# Tuning a minibinder against signal peptidase I

We begin with a 64-residue minibinder, three helices and a short strand, lying against signal peptidase I from an uncultured Acetatifactor species. Every structure and binding effect here comes from computation, not measurement.

Target sequence: MIKRKSIFTIIAVVLLTFYISRYYYQVCLIHGSSMEPAYHSWQLTLIDRRSAIPQPGTVIAVRCQELNATIVKRVVAVPGDTLFIQNGFLYVNGAKSPAVSPAAYYEYAGIAADVITLKEGEYFVLGDNCSESIDSRNESVGIISAQDILGEIIPQRSSW

Starting design: MSDLVEAFFVIERFSRRRRRGEALSPAELREYKDALRRFNRLLRAAAGIRLVYADRDAEFLRHQ

Binder residues 50 to 53 form the strand, pairing backbone to backbone with target V27, L29 and H31 on one side and T70 and V72 on the other. The first two helices cover target W42 and L29, while the third helix and tail reach target E132, S140 and E66 to N68. Each design makes swaps in the best binder so far, which we call the template.

## Design 1

We swap E to M at position 12, L to I at 51, Y to L at 53 and R to Q at 56. The old residues touch target W42, L29 and H31, A69, and E132, respectively.

With the template as baseline, predicted affinity falls sharply. No reliable binding arrangement emerges. A hydrogen bond, an aromatic ring and a salt bridge go together, so we cannot single out a cause.

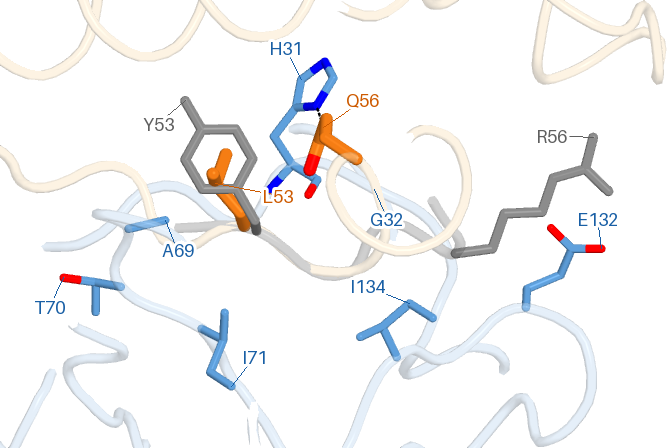
Y to L at 53 and R to Q at 56 near target A69 and E132, with old side chains gray, new ones orange and target residues blue. The close-ups each come from a single predicted structure, whose polar contacts are dashed; the text goes by what most predictions agree on, which may be fewer bonds.

## Design 2

Now take L to F at position 51 alone, where leucine rests against target L29 and H31.

The predicted outcome is a decline in binding. The ring keeps both neighbors and also reaches target W42, so the contacts do not explain the loss.

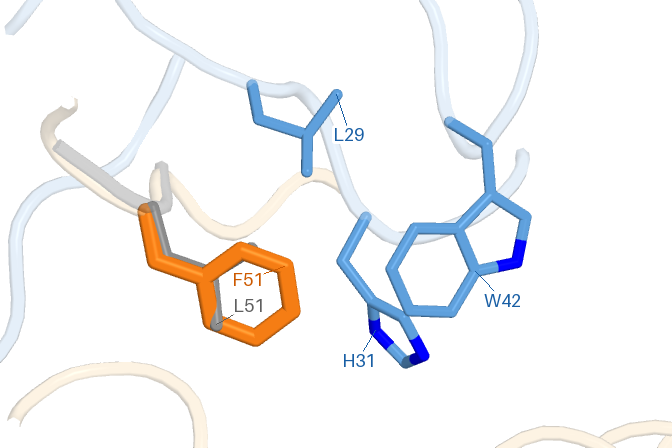
L to F at 51, with target L29, H31 and W42.

## Design 3

Next come D to G at position 55 and H to Q at 63. The aspartate grazes the target around H31, S34 and E132; the histidine leans on target N68.

The outcome is a predicted gain, and this becomes the template. Binder Q63 keeps the N68 contact and adds a backbone hydrogen bond with target E66. Glycine may ease the turn after the strand, and it removes a negative charge near target E132. Either swap could be responsible.

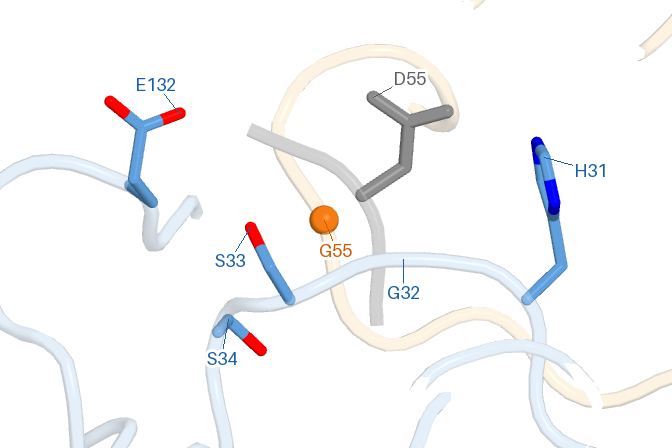
D to G at 55, with target H31 to S34 and E132.

## Design 4

Here we swap Y to G at position 32, A to Y at 54, R to W at 56 and R to Q at 62. The tyrosine hydrogen-bonds to target H31, and the alanine's backbone to target H31, S33 and S34. The arginines meet target E132 and E66, respectively.

The predicted outlook is strongly negative, and the complex cannot be placed with confidence. Tyrosine may crowd the closely bonded loop at 54, though the other swaps could contribute.

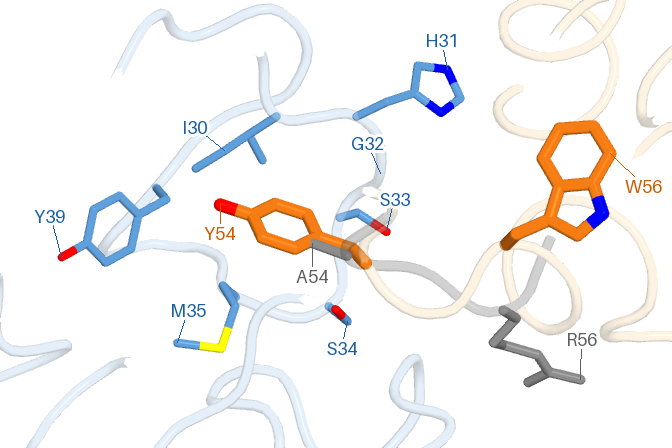
A to Y at 54 and R to W at 56, with target I30 to M35 and Y39.

## Design 5

We return to L to F at position 51, on the current template. Leucine still touches target L29 and H31.

This complex is expected to bind about as tightly as the template, which we keep. The ring again reaches target W42. In neither background does the extra bulk seem to buy anything.

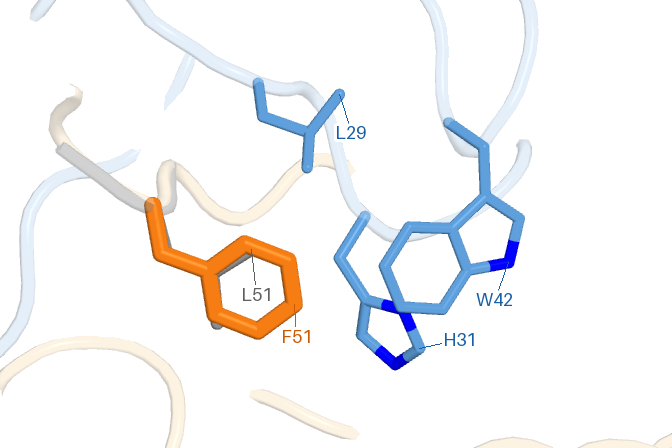
L to F at 51 beside target L29, H31 and W42.

## Design 6

Consider E to A at position 59, where the third helix hydrogen-bonds to target S140.

Introducing alanine decreases predicted affinity. It only brushes target L67 and I134, and binder R62 loses its salt bridge with target E66. New polar contacts appear at binder positions 55 to 57, but apparently do not compensate.

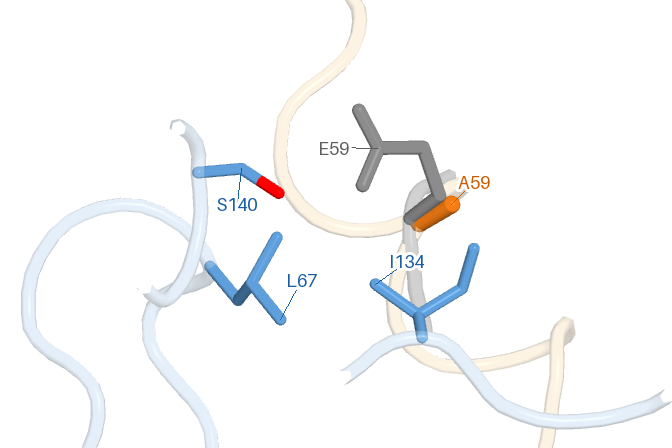
E to A at 59, with target L67, I134 and S140.

## Design 7

We swap F to R at position 8, I to T at 11, N to R at 40 and Y to F at 53. The first two touch target W42, the asparagine has no lasting partner, and the tyrosine lies against target H31 and A69.

Relative to the template, modelled affinity rises, so all four swaps carry forward. Positions 8, 11 and 53 keep their neighbors, while binder R40 reaches the backbone of target N68 with a hydrogen bond. That bond may help, but this design cannot apportion the credit.

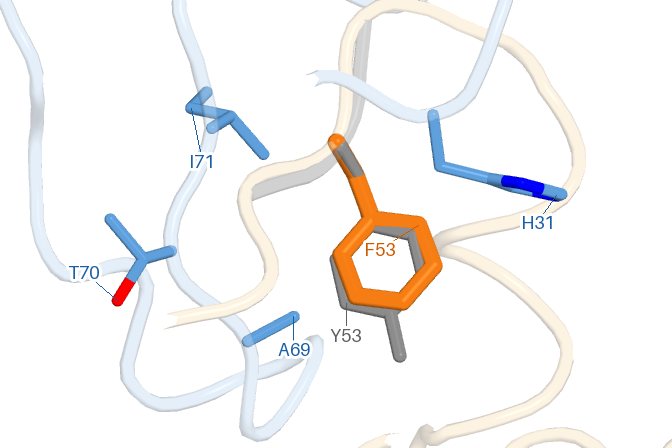
Y to F at 53, with target H31 and A69 to I71.

## Design 8

The swaps are L to M at position 36, R to E at 40, R to Y at 44 and R to E at 56. The leucine touches target H31. Binder R40 and R56 bond to the target backbone at N68 and S131, and binder R44 sits near target R49.

The computed result is a decline. Binder E40 finds no steady partner, M36 and Y44 make only glancing contact, and E56 gains a backbone bond but puts negative charge beside target E132. The charge reversals are plausible culprits.

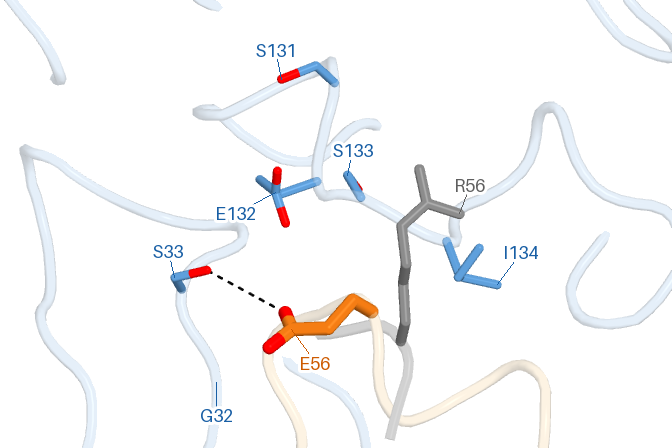
R to E at 56, with target G32, S33 and S131 to I134.

## Design 9

Now try A to V at position 58, where alanine lightly touches target L67 and I71.

The outcome is a large predicted loss. Valine presses against target L67 and I134, while binder I49, across the interface, loses target L29 and L44. The branched side chain may wedge the binder out of position.

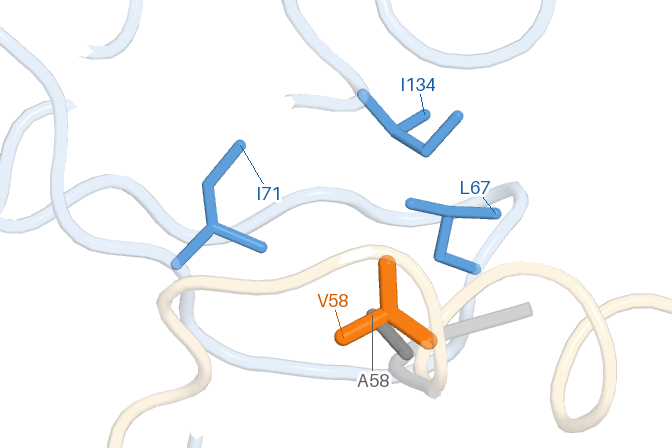
A to V at 58, with target L67, I71 and I134.

## Design 10

We swap F to Y at position 53, restoring the hydroxyl on the ring that meets target H31 and A69.

The computed outlook is strongly negative. Strand pairing survives, but the ring leaves target H31 and binder R62 loses its backbone bond to target L67. Perhaps the hydroxyl is awkward to accommodate here, although earlier templates carried it. This suggests phenylalanine contributed to design 7.

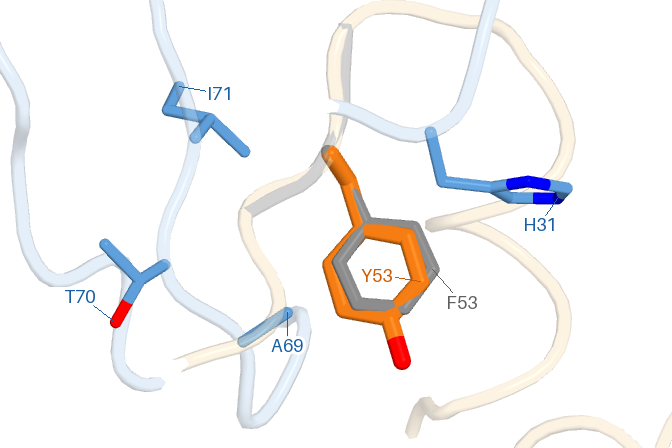
F to Y at 53, with target H31 and A69 to I71.

## Design 11

Take R to E at position 19, R to M at 50, F to Y at 53 and R to Q at 62. The old residues respectively skim target S41, lie along target Q26, T70 and L150, touch target H31 and A69, and form a salt bridge with target E66.

This complex is predicted to bind far less tightly than the template. Binder M50 and Y53 keep their neighbors, E19 has no steady partner, and Q62 trades the salt bridge for a hydrogen bond. The tyrosine, costly on its own, may be explanation enough.

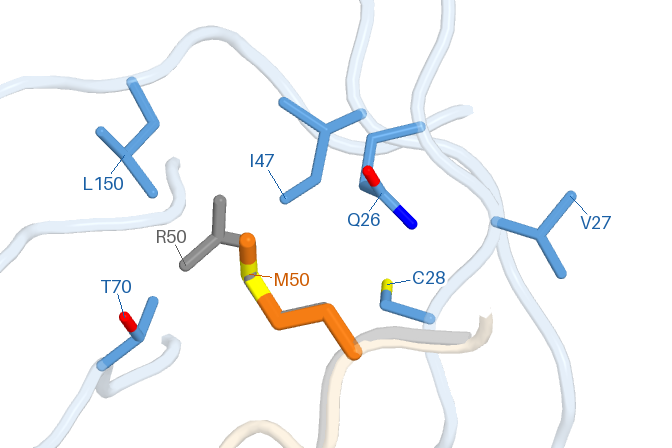
R to M at 50, with target Q26 to C28, T70 and L150.

## Design 12

Next are A to M at position 54 and L to N at 61. The alanine's backbone bonds to target H31, S33 and S34, and the leucine covers target A69.

Introducing the pair greatly decreases predicted affinity, leaving no trustworthy model of the complex. Position 54 may lack room, as we suspected in design 4, but losing the hydrophobic contact at 61 could also matter.

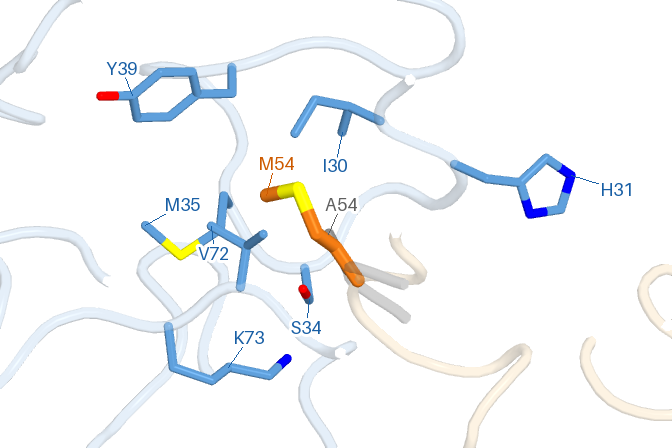
A to M at 54, with target I30, H31, S34, M35 and K73.

## Design 13

Consider D to N at position 57, where aspartate just grazes target H31.

Against the template, predicted affinity drops steeply. Asparagine gains a hydrogen bond to target H31, while binder V52 shifts from target I30 to I71. The charge may help position this region, but the contacts hardly account for so large a loss.

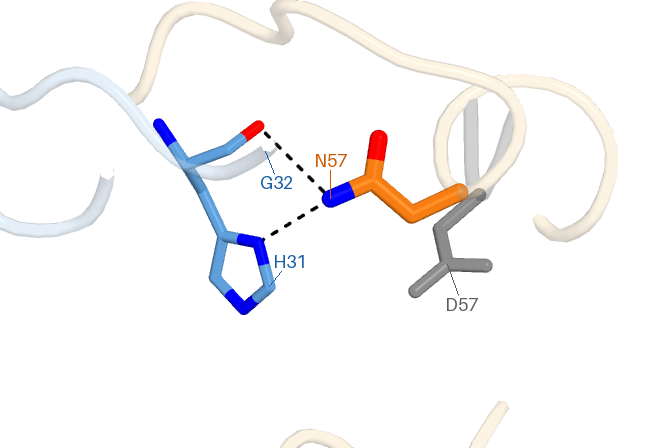
D to N at 57, with target H31 and G32.

## Design 14

We swap L to K at position 43, where the second helix rests on target L29.

The modelled outcome is a severe decline, with no dependable docking arrangement. Lysine probably brings a charge into a hydrophobic contact, where giving up its surrounding water is costly.

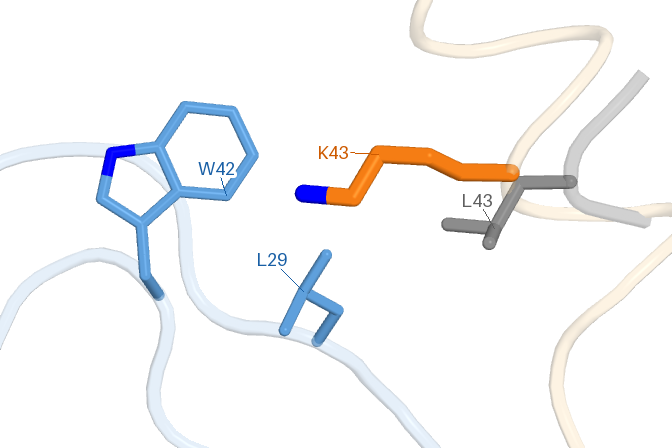
L to K at 43, overlaid on the template's pose, with target L29 and W42.

## Design 15

Here we have I to H at position 49 and F to Q at 53. Isoleucine nestles against target V27, C28, L29 and L44; phenylalanine meets target H31 and A69.

The outcome is a large computed loss, and the binder's placement becomes uncertain. Both swaps make hydrophobic contacts more polar, which likely loosens the strand's ends.

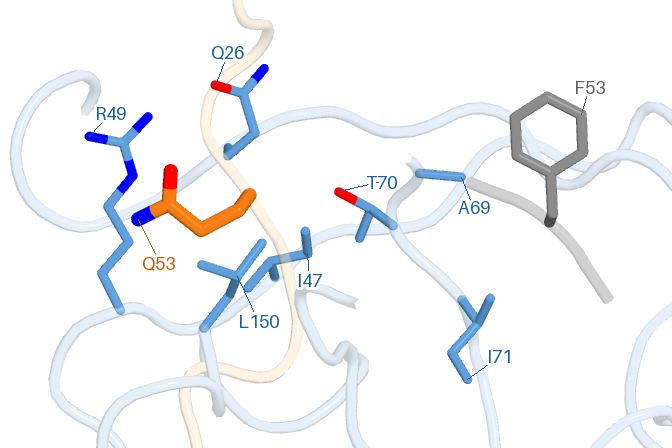
F to Q at 53, overlaid on the template's pose, with target residues including A69 to I71.

## Design 16

We swap F to M at position 39, I to L at 49, R to V at 50 and E to L at 59. In order, the old residues touch target L29 and W42, V27 to L29 and L44, Q26 with T70 and L150, and S140.

The predicted outlook is very poor, with no convincing complex. All the replacements are hydrophobic, so shape or the lost hydrogen bond at 59 may matter, but we cannot separate them.

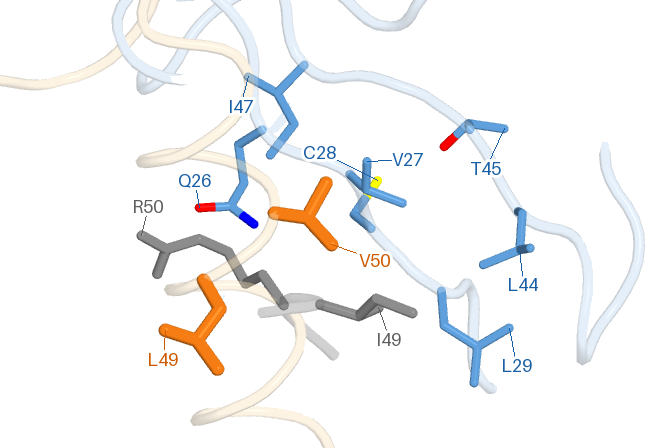
R to V at 50 and I to L at 49, overlaid on the template's pose, with target Q26 to L29 and L44.

## Design 17

Now take V to D at position 52 and A to L at 58. Valine sits among target C28, I30, T70 and V72, and alanine skims target L67 and I71.

This variant is expected to bind far more weakly than the template, and no clear pose is found. Aspartate would bury a charge in a largely nonpolar pocket, while leucine enlarges a position where even valine was costly.

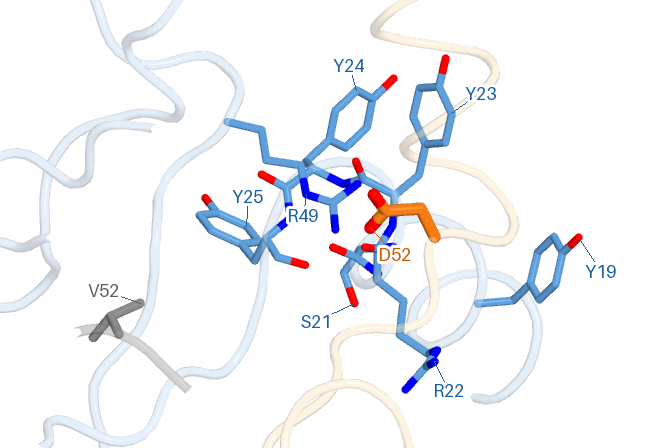
V to D at 52, overlaid on the template's pose, with target Y19, S21 to Y25 and R49.

## Design 18

The swaps are L to F at position 51, V to S at 52, L to A at 61 and Q to T at 63. The old residues contact target L29 and H31, the pocket around target I30, target A69 and target N68, respectively.

Introducing them sharply decreases modelled affinity, and the pose is unresolved. Since phenylalanine at 51 was neutral in design 5, suspicion leans toward the hydrophobic bulk lost at 52 and 61.

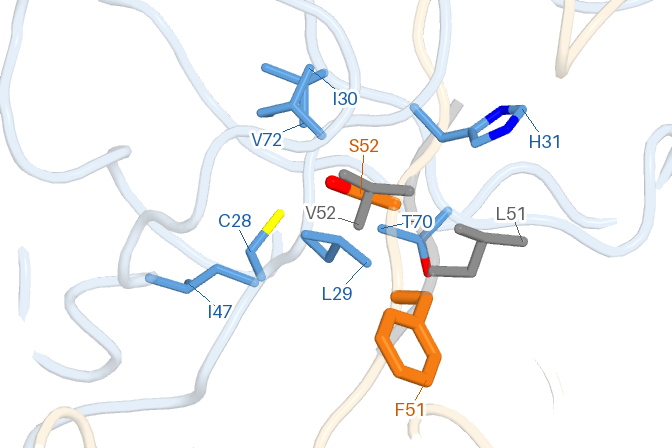
V to S at 52 and L to F at 51, with target C28 to H31, T70 and V72.

## Design 19

We swap R to F at position 8, where arginine lies against target W42.

With the template as baseline, predicted affinity rises, and we keep the swap. Phenylalanine holds the W42 contact, and binder D57 now rests against target H31. An aromatic ring likely suits this tryptophan better, suggesting that design 7 improved despite its arginine at 8.

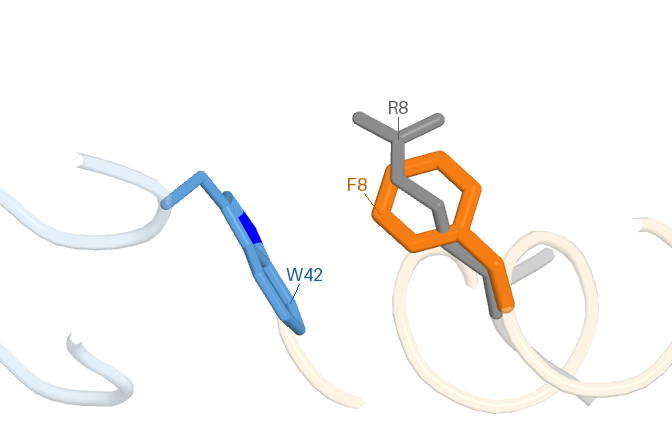
R to F at 8, with target W42.

## What this target asks of a binder

Design 19 is the best overall, with a confidently modelled interface and far better predicted binding than the start. It carries I to T at position 11, N to R at 40, Y to F at 53, D to G at 55 and H to Q at 63.

Final design: MSDLVEAFFVTERFSRRRRRGEALSPAELREYKDALRRFRRLLRAAAGIRLVFAGRDAEFLRQQ

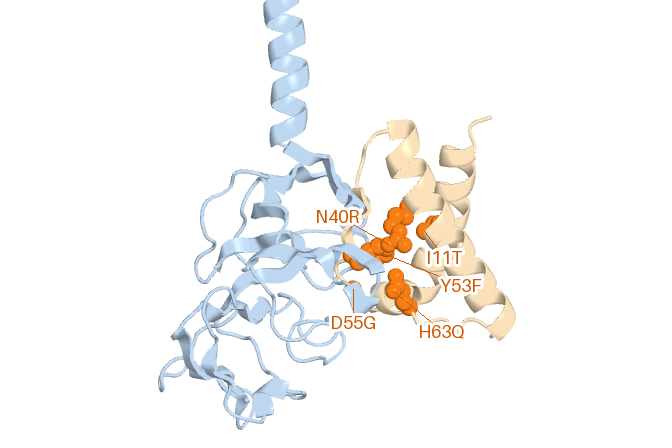
The whole final complex, with the target pale blue, the binder pale orange and side chains that differ from the start as orange spheres.

The predictions favor a binder strand paired with the target on both sides and held by hydrophobic side chains: I49, L51, V52 and F53, with phenylalanine preferred to tyrosine at 53. Binder F8, F39 and L43 supply nonpolar cover for target W42 and L29, and binder L61 covers target A69.

Around that core, they favor small residues at binder positions 54, 55 and 58, aspartate at 57, and glutamate at 59 to reach target S140. Binder R40 and Q63 meet target N68, and binder R62 pairs with target E66. The evidence is firmest at 8, 43, 53, 57, 58 and 59, where single swaps isolate the effect.

The predictions argue against charge in the hydrophobic contacts, extra bulk at 54 or 58 and, more tentatively, an acidic side chain beside target E132. They also caution against trusting an added contact by itself: several designs gain one and still lose predicted affinity.